Nanobody mutations at the interface with a Eubacteriales excisionase

The target is an excisionase from Eubacteriales, or possibly one domain of it. Its site combines helices and loops, with hydrophobic side chains bordered by a basic stretch and an acidic C-terminal tail. All structures and binding effects described here are model predictions, and experiments might show something different.

Target sequence: MKNVDIPVWEKYTLTIEEASVYFRIGEKKLRRLADEHRNASWLITNGNRIQIKRKQFEKIIDELEEI

Starting nanobody (VHH, 124 residues): EVQLVESGGGVVQPGGSLRLSCAASGFTRSVLLMYWYRQAAGIERELIASILIDGNMYYVDSVKGRFTISRDNSENTMYLQMNSLRAEDTGLYYCTAWSLSSSGYDDDDGDDYWGQGTLVTVSS

Predicted complex (target, then binder):
């Protein structure tokens, strides 16, 4: 029997817990962000489940610039 | 140190307009998310609008179509254009901001940053 095990850094979508570890952002903060911006292109919501599109959210984080 | 300074409040007649500004300073990076809250006398603060660094915007139903949030990421400045103001819009308007820490970790226990508030009064 063979399980497919995709590393977090290769996944297309992340759960809140996975995104919290990957982006180093607290789960409560990620949940608040997702709840307030439910129509954002980097989110997929299925009922109470929230998934973050890894590459698209990376682009959001990349917009943060040193000032 | 981190500072948020609201401005642009004042007294206006119903149907009038005001533009609020929030200048954020002391951050080492552009701010990820900025918000406007308002507080009427005797009521808890309520979120009214927020804007993400990519321009994605959120509004509560009571202000949709009347208020427009915007931001200038290069200056960490946020604006709230308030049109068609009503008496129920009267209150103290606060901005707040969320930035990722400079160390690249931002846990749930991080501080929220708040300004002092700017007063908006809508009366005839």
């Amino acid at each position: 029997m063979k399980n497919v095990d995709i590393p977090v850094w290769e996944k297309y979508t992340l759960t809140i817990e996975e995104a919290s570890v990957y982006f180093r952002i607290g789960e409560k903060k990620l949940r608040r962000l997702a709840d307030e911006h439910r129509n954002a292109s980097w989110l997929i919501t299925n009922g109470n489940r929230i998934q973050i599109k890894r590459k698209q959210f990376e682009k959001i984080i990349d917009e943060l610039e040193e000032i | 140190e981190v500072q948020l300074v609201e401005s642009g409040g004042g007294v206006v007649q119903p149907g009038g307009s005001l533009r609020l500004s929030c200048a954020a300073s002391g951050f080492t990076r552009s701010v990820l998310l900025m918000y406007w809250y308002r507080q009427a006398a005797g009521i808890e603060r309520e979120l009214i609008a927020s804007i993400l660094i990519d321009g994605n915007m959120y509004y509560v139903d009571s202000v949709k179509g009347r208020f427009t949030i915007s931001r200038d990421n290069s200056e960490n400045t946020m604006y709230l254009q308030m049109n068609s103001l009503r008496a129920e819009d009267t209150g103290l308007y606060y901005c707040t901001a969320w930035s990722l820490s400079s160390s690249g970790y931002d846990d749930d226990d991080g501080d929220d940053y708040w300004g002092q508030g700017t007063l908006v009064t809508v009366s005839s």

Numbering is sequential along each chain and follows no antibody scheme. In the starting design, CDR1 runs along the target's tail from Leu64 to Ile67. CDR2 meets target His37, Trp42 and Ile60, while CDR3 covers the target segment from Arg24 to Lys29 and reaches Ile61 and Leu64. Each step mutates the working design, meaning the best binder so far, and is compared with it. Mutations are carried forward only where stated.

In step 1, computed scoring of G110R against the target places it level with the working design. Gly110 in CDR3 only grazes target Lys29, and the arginine finds no lasting partner, which suggests that the added charge stays outside the interface.

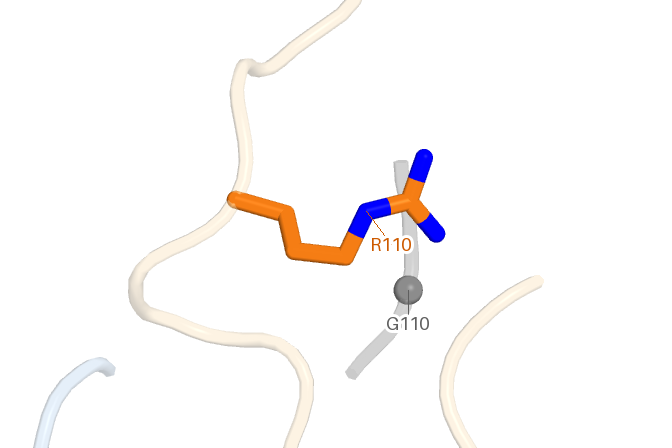
G110R is shown with the old binder laid onto the new pose, the old residue gray and the new orange; target residues, blue in close-ups, are too distant to appear here. The close-ups each come from a single predicted structure, whose polar contacts are dashed; the text goes by what most predictions agree on, which may be fewer bonds.

In step 2, the S30R/N56S/G110D variant is predicted to perform better against the target than the working design. In CDR1, Ser30 rests against target Leu64 and shares a backbone hydrogen bond with Glu65. Arg30 keeps that bond, shifts its packing to Glu65 and forms a salt bridge with it, while binder Arg29 gains contact with target Glu66. In CDR2, Ser56 preserves the asparagine's hydrogen bond to target His37 and lies against that residue instead of Ala40. Binder Asp110, like the glycine, only brushes target Lys29. A positive charge plausibly suits the acidic tail, but no single mutation can take the credit. All three are carried forward.

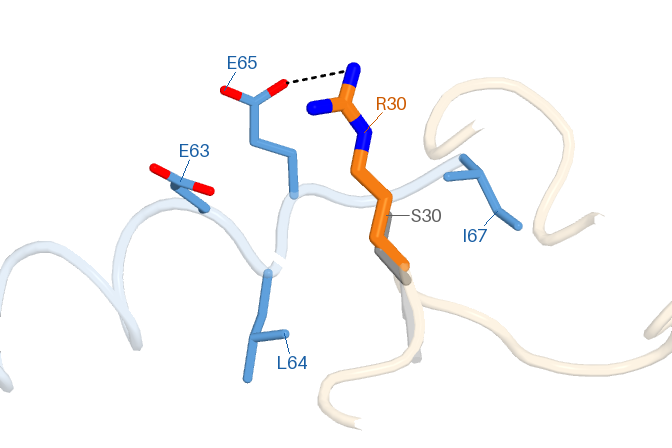
S30R is shown with target Glu63, Leu64, Glu65 and Ile67.

In step 3, L100I is predicted to be neutral for binding the target. Leu100 in CDR3 sits against target Ile25, Ile61 and Leu64, and isoleucine loses only Ile61. This hydrophobic patch appears to accept either branching pattern in a side chain of this size.

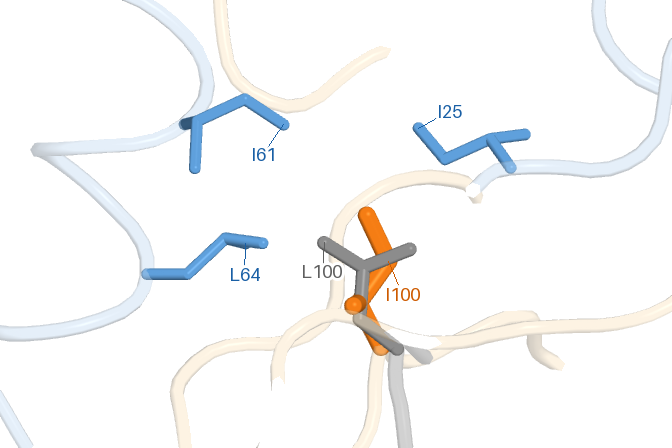
L100I is shown with target Ile25, Ile61 and Leu64.

Step 4 examines binding of R29W/Y35H/Y58K, and the predicted result is a loss relative to the working design. Binder Trp29 keeps the arginine's contacts with target Glu65 and Glu66 and adds Leu64, but offers the acids no positive charge. Binder His35 exchanges the tyrosine's packing against target Arg32 for a hydrogen bond to Glu36, which binder residue 58 touches both before and after. Elsewhere, binder Ser56 loses its hydrogen bond to target His37, and binder Asp106 and Asp107 lose their polar links to target Lys29. These indirect losses may outweigh the new contacts.

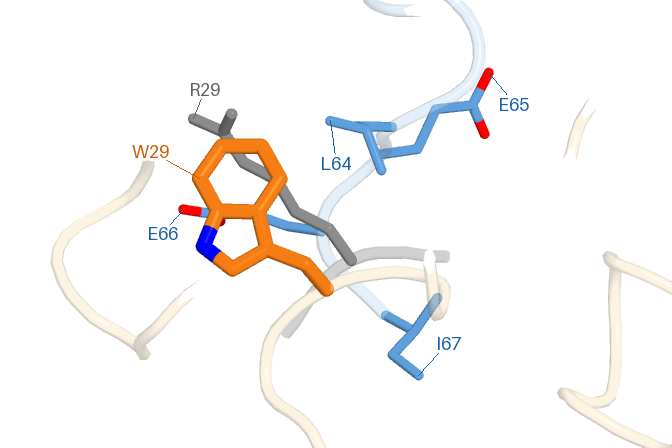
R29W is shown with target Leu64, Glu65, Glu66 and Ile67.

In step 5, computed scoring of F27I/R29K/S56I places it below the working design. Beforehand, binder Phe27 skims target Ile67, binder Arg29 lies along target Glu65 and Glu66, and binder Ser56 bonds to target His37. The variant cannot be placed reliably, so its contacts are unknown. Isoleucine lacks the serine's hydroxyl, which is one possible cause among the three changes.

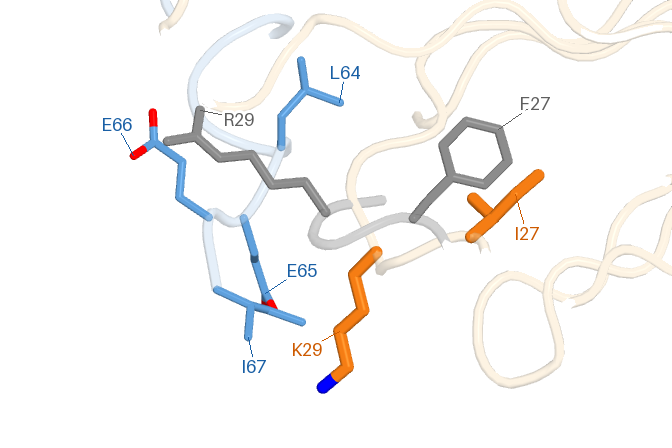
R29K and F27I are shown with target Leu64, Glu65, Glu66 and Ile67.

In step 6, the R30W variant is expected to perform worse than the working design. The tryptophan lies against target Leu64 and Glu65 and hydrogen-bonds to the Glu65 backbone, but the arginine's salt bridge is gone. Binder Thr28 also loses its backbone bond to target Ile67, and binder Arg29 leaves target Glu65 and Glu66. A bulky, neutral ring seems to fit the acidic tail less well than a flexible cation.

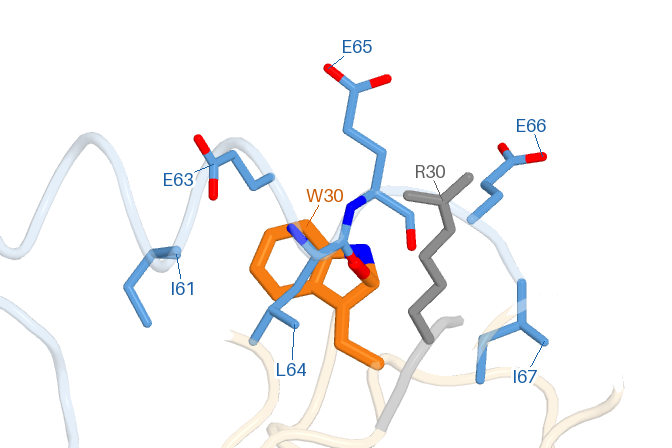
R30W is shown with target Ile61 and Glu63 through Ile67.

Applied to this binder in step 7, G104A is predicted to be neutral for binding. Gly104 in CDR3 makes a backbone hydrogen bond to target Arg24, which alanine scarcely reaches. Binder Thr28 and Arg30 lose their backbone bonds to the tail, binder Arg29 moves from target Glu66 to Leu64, and binder Asp112 gains a salt bridge with target Lys29. The gains and losses may roughly cancel.

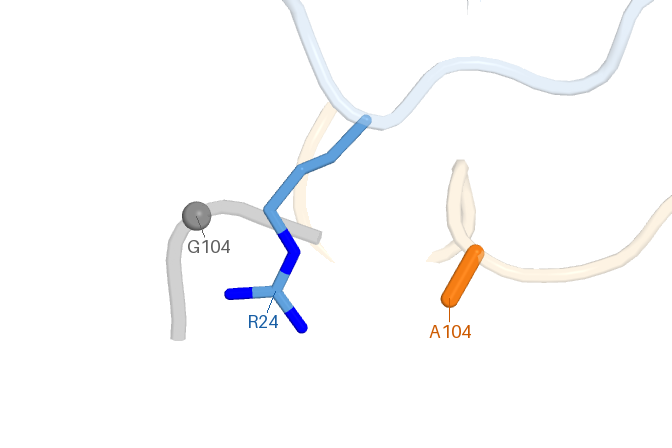
G104A is shown with target Arg24, with the old binder laid onto the new pose.

Step 8 examines R30Y, and the result is a loss in predicted binding relative to the working design. Tyrosine contacts target Leu64 and Ile67 in place of the arginine's salt bridge and backbone bond with Glu65. Binder Thr28 loses its bond to target Ile67, and binder Arg29 its contact with target Glu65. As with tryptophan, aromatic packing appears to be a poor exchange for charge pairing.

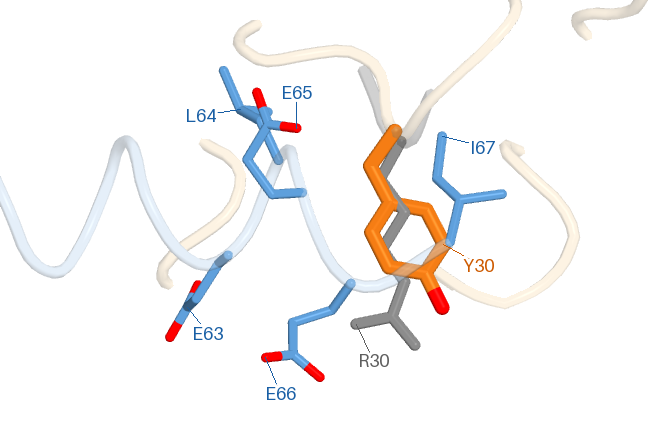
R30Y is shown with target Glu63 through Ile67.

In step 9, computed scoring puts S56R below the working design. Binder Ser56 nestles against target His37 and hydrogen-bonds to it, whereas the arginine variant has no dependable modelled arrangement. Both serine and asparagine can make that bond, so the position may call for a short polar group, with arginine too long or unsuitably charged.

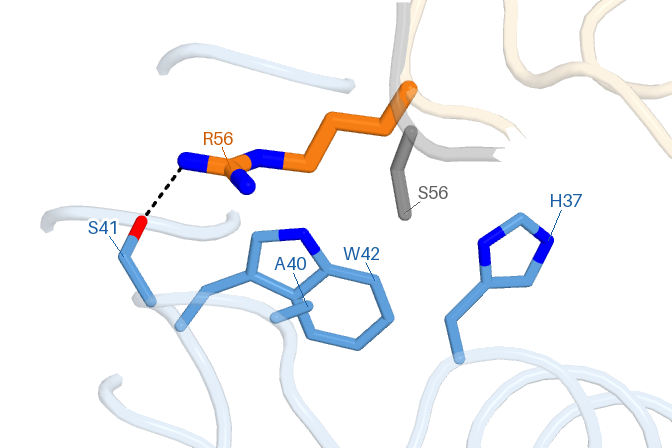
S56R is shown with target His37, Ala40, Ser41 and Trp42.

In step 10, the W98Q variant is predicted to perform worse than the working design. Trp98 in CDR3 spreads its indole across target Ile25, Lys29 and Leu33. How the glutamine variant sits is uncertain, but a smaller, polar amide probably cannot cover these aliphatic side chains as the broad ring does.

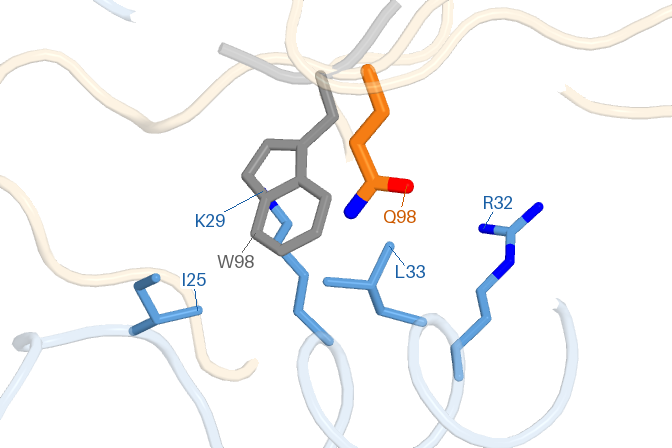
W98Q is shown with target Ile25, Lys29, Arg32 and Leu33.

In step 11, L33V is predicted to be beneficial for binding the target. The binder's Leu33, in CDR1, touches the target's Leu33 and His37, and the shorter valine keeps only the leucine contact. Binder Arg29 shifts from target Glu66 to Leu64, and binder Arg30 ceases to pack against target Glu65. Valine might ease crowding near target His37, although the contacts alone do not explain the gain. L33V joins the working design.

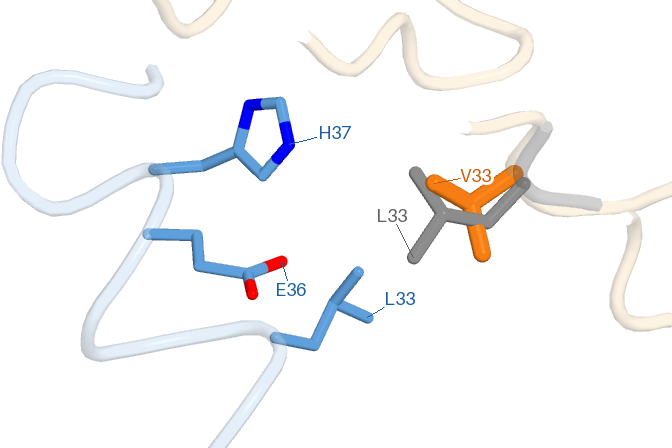
The binder's L33V is shown with target Leu33, Glu36 and His37.

Step 12 examines binding of L52E, and the predicted result is a large loss relative to the working design. Leu52 in CDR2 lies against target Leu33 and Trp42, and the variant yields no trustworthy complex. Glutamate would bring a carboxylate onto this nonpolar surface, where the cost of shedding water is unlikely to be repaid.

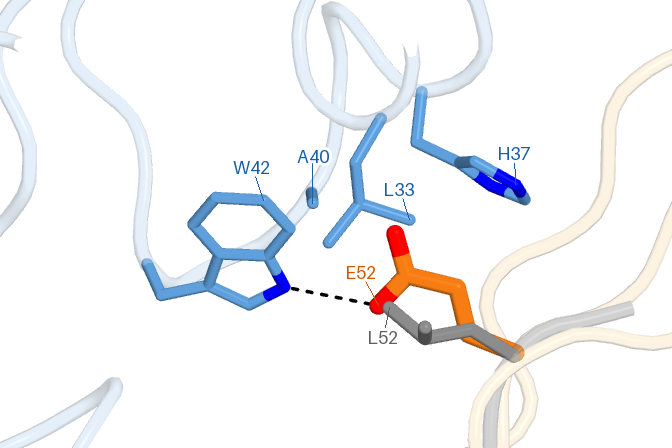
L52E is shown with target Leu33, His37, Ala40 and Trp42.

In step 13, computed scoring of T28W places it level with the working design. The tryptophan retains the threonine's backbone hydrogen bond with target Ile67 and adds contact with Glu66. A main-chain bond needs no particular side chain, and the extra packing at this edge of the site apparently adds little.

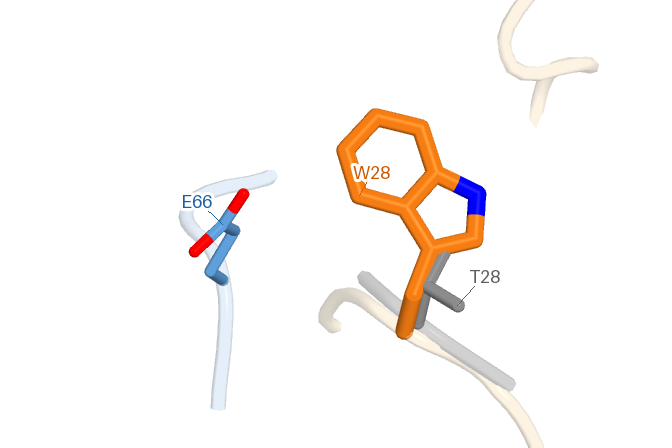
T28W is shown with target Glu66.

In step 14, the Y35I/S50R/L100F variant is expected to perform far worse than the working design. Binder Ile35 gives up the tyrosine's contact with target Arg32 and finds no stable substitute. Binder Arg50 trades the serine's hydrogen bond to target His37 for one to the Glu36 backbone, and leans on both residues. Binder Phe100 keeps the leucine's partners and adds target Lys29. Some packing is gained elsewhere, but binder Val33 leaves target Leu33, and the hydrogen bonds from binder Tyr37 to target Arg32 and from binder Asp54 to target Trp42 disappear. The larger side chains may disturb the fit, though their effects cannot be separated from the loss of the tyrosine.

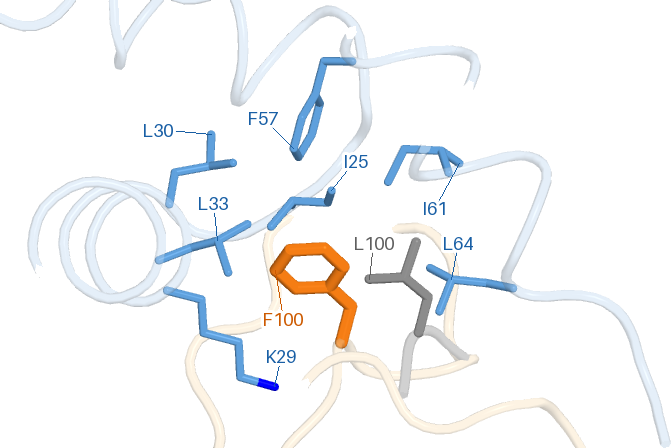
L100F is shown with target Ile25, Lys29, Leu30, Leu33, Phe57, Ile61 and Leu64.

In step 15, R29F/M57T/G104A is predicted to be detrimental to binding. Binder Phe29 contacts target Glu65 and Glu66, whereas the arginine meets Leu64. Binder Thr57 loses the methionine's faint contact with target His37, and binder Ala104 brushes target Arg24 but no longer Phe23. Binder Tyr35 switches from target Arg32 to Glu36, and binder Tyr37 and Asp54 again lose their hydrogen bonds. Those bonds may matter, but no one mutation can be blamed.

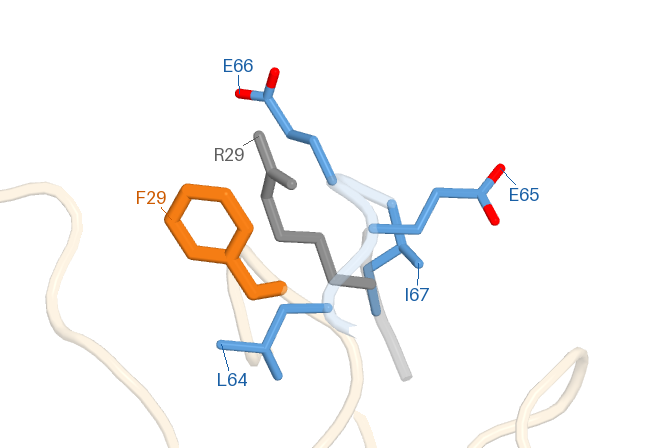
R29F is shown with target Leu64, Glu65, Glu66 and Ile67.

Step 16 examines I53T/D54Y/S56N, and modelled binding shows a loss relative to the working design. Binder Thr53 keeps the isoleucine's contact with target Leu64 but not Glu63. Binder Tyr54 stays against target Ile60 and bonds to Glu63, giving up the aspartate's hydrogen bond to Trp42. Binder Asn56 retains the serine's interactions with target His37 and adds a backbone bond. The lost contacts point toward positions 53 and 54, although neither is tested alone.

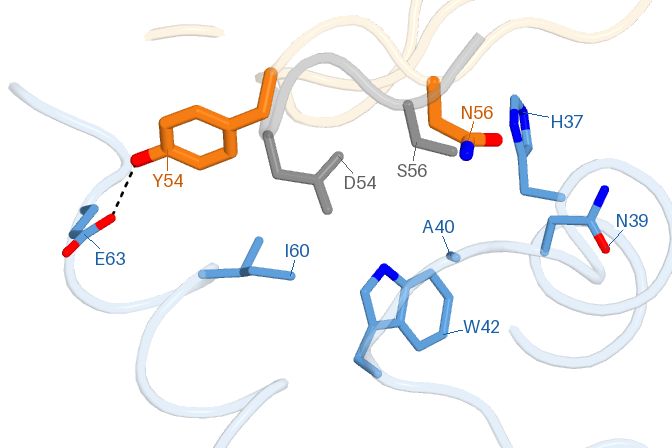
D54Y and S56N are shown with target His37, Asn39, Ala40, Trp42, Ile60 and Glu63.

In step 17, computed scoring of L52K/L100F/D106Q places it far below the working design. The original leucines cover hydrophobic target surface, while binder Asp106 makes backbone bonds with target Arg24 and Gly26 and a salt bridge with Lys29. The variant's position is too uncertain to assign contacts. Glutamine cannot supply that salt bridge, and lysine, like glutamate earlier, would put a charge beside target Leu33 and Trp42. Either could contribute, as could the larger phenylalanine.

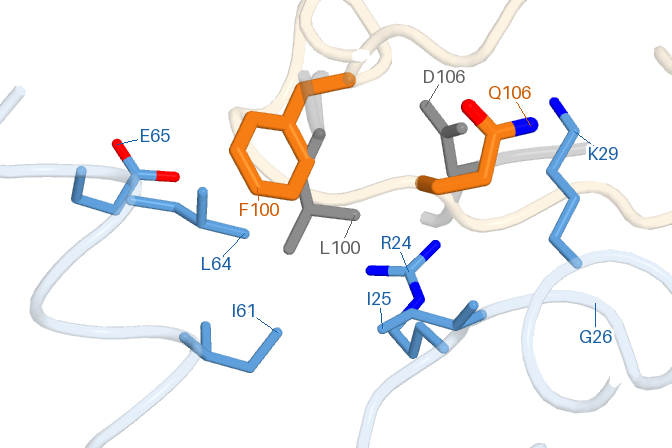
L100F and D106Q are shown with target Arg24, Ile25, Gly26, Lys29, Ile61, Leu64 and Glu65.

In step 18, the V31A variant is predicted to perform better than the working design. Valine and alanine at this CDR1 position both make only marginal contact with target Leu64, while binder Tyr58 gains contact with target His37. The smaller residue may let the loops settle differently, but its own contacts do not account for the improvement. V31A is kept.

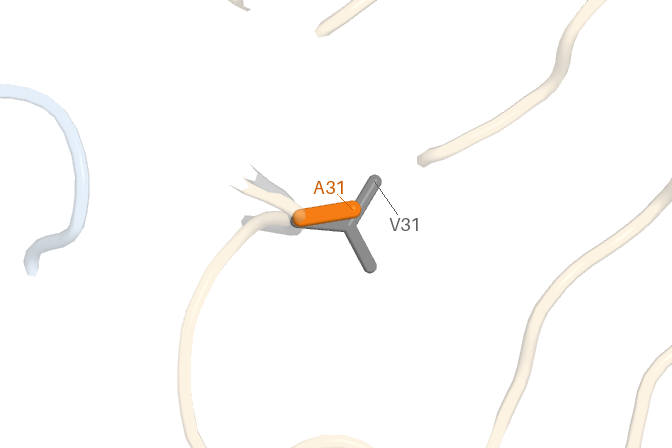
V31A is shown with no target residue close enough to be drawn.

The best design overall carries S30R/V31A/L33V/N56S/G110D. It ranks far above the start in predicted binding, and its interface is modelled with moderate confidence.

Final sequence: EVQLVESGGGVVQPGGSLRLSCAASGFTRRALVMYWYRQAAGIERELIASILIDGSMYYVDSVKGRFTISRDNSENTMYLQMNSLRAEDTGLYYCTAWSLSSSGYDDDDDDDYWGQGTLVTVSS

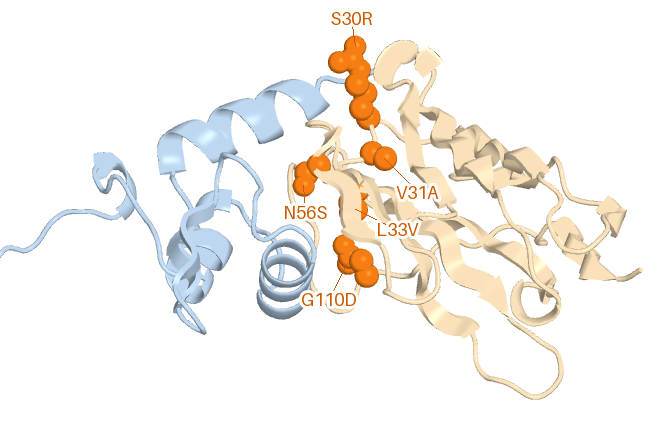
The whole final complex is shown with the target pale blue, the binder pale orange and the side chains that differ from the start as orange spheres.

Against this target, the predictions favor a hydrophobic center: binder Leu52 against target Leu33 and Trp42, binder Trp98 across target Ile25, Lys29 and Leu33, and leucine or isoleucine at binder position 100. Around it, the favored designs keep short polar groups, with binder Ser50 and Ser56 bonding to target His37 and binder Asp54 to target Trp42. They also keep binder Tyr35 and framework Tyr37 at target Arg32, and the acidic CDR3 run from Asp106 to Asp108 along the target's basic stretch, largely through backbone bonds. Most of these surrounding positions are not tested singly.

In CDR1, the predictions favor the smaller Ala31 and Val33, and arginine over an aromatic residue at position 30. In the final model that arginine lies against target Ile67, so its salt bridge to Glu65 may not be a fixed feature. Binder positions 28, 104 and 110 tolerate the single substitutions tried. The changes to avoid, as predicted, are a charge at binder position 52, a smaller polar residue at 98, a long cation at 56 and a large ring at 30.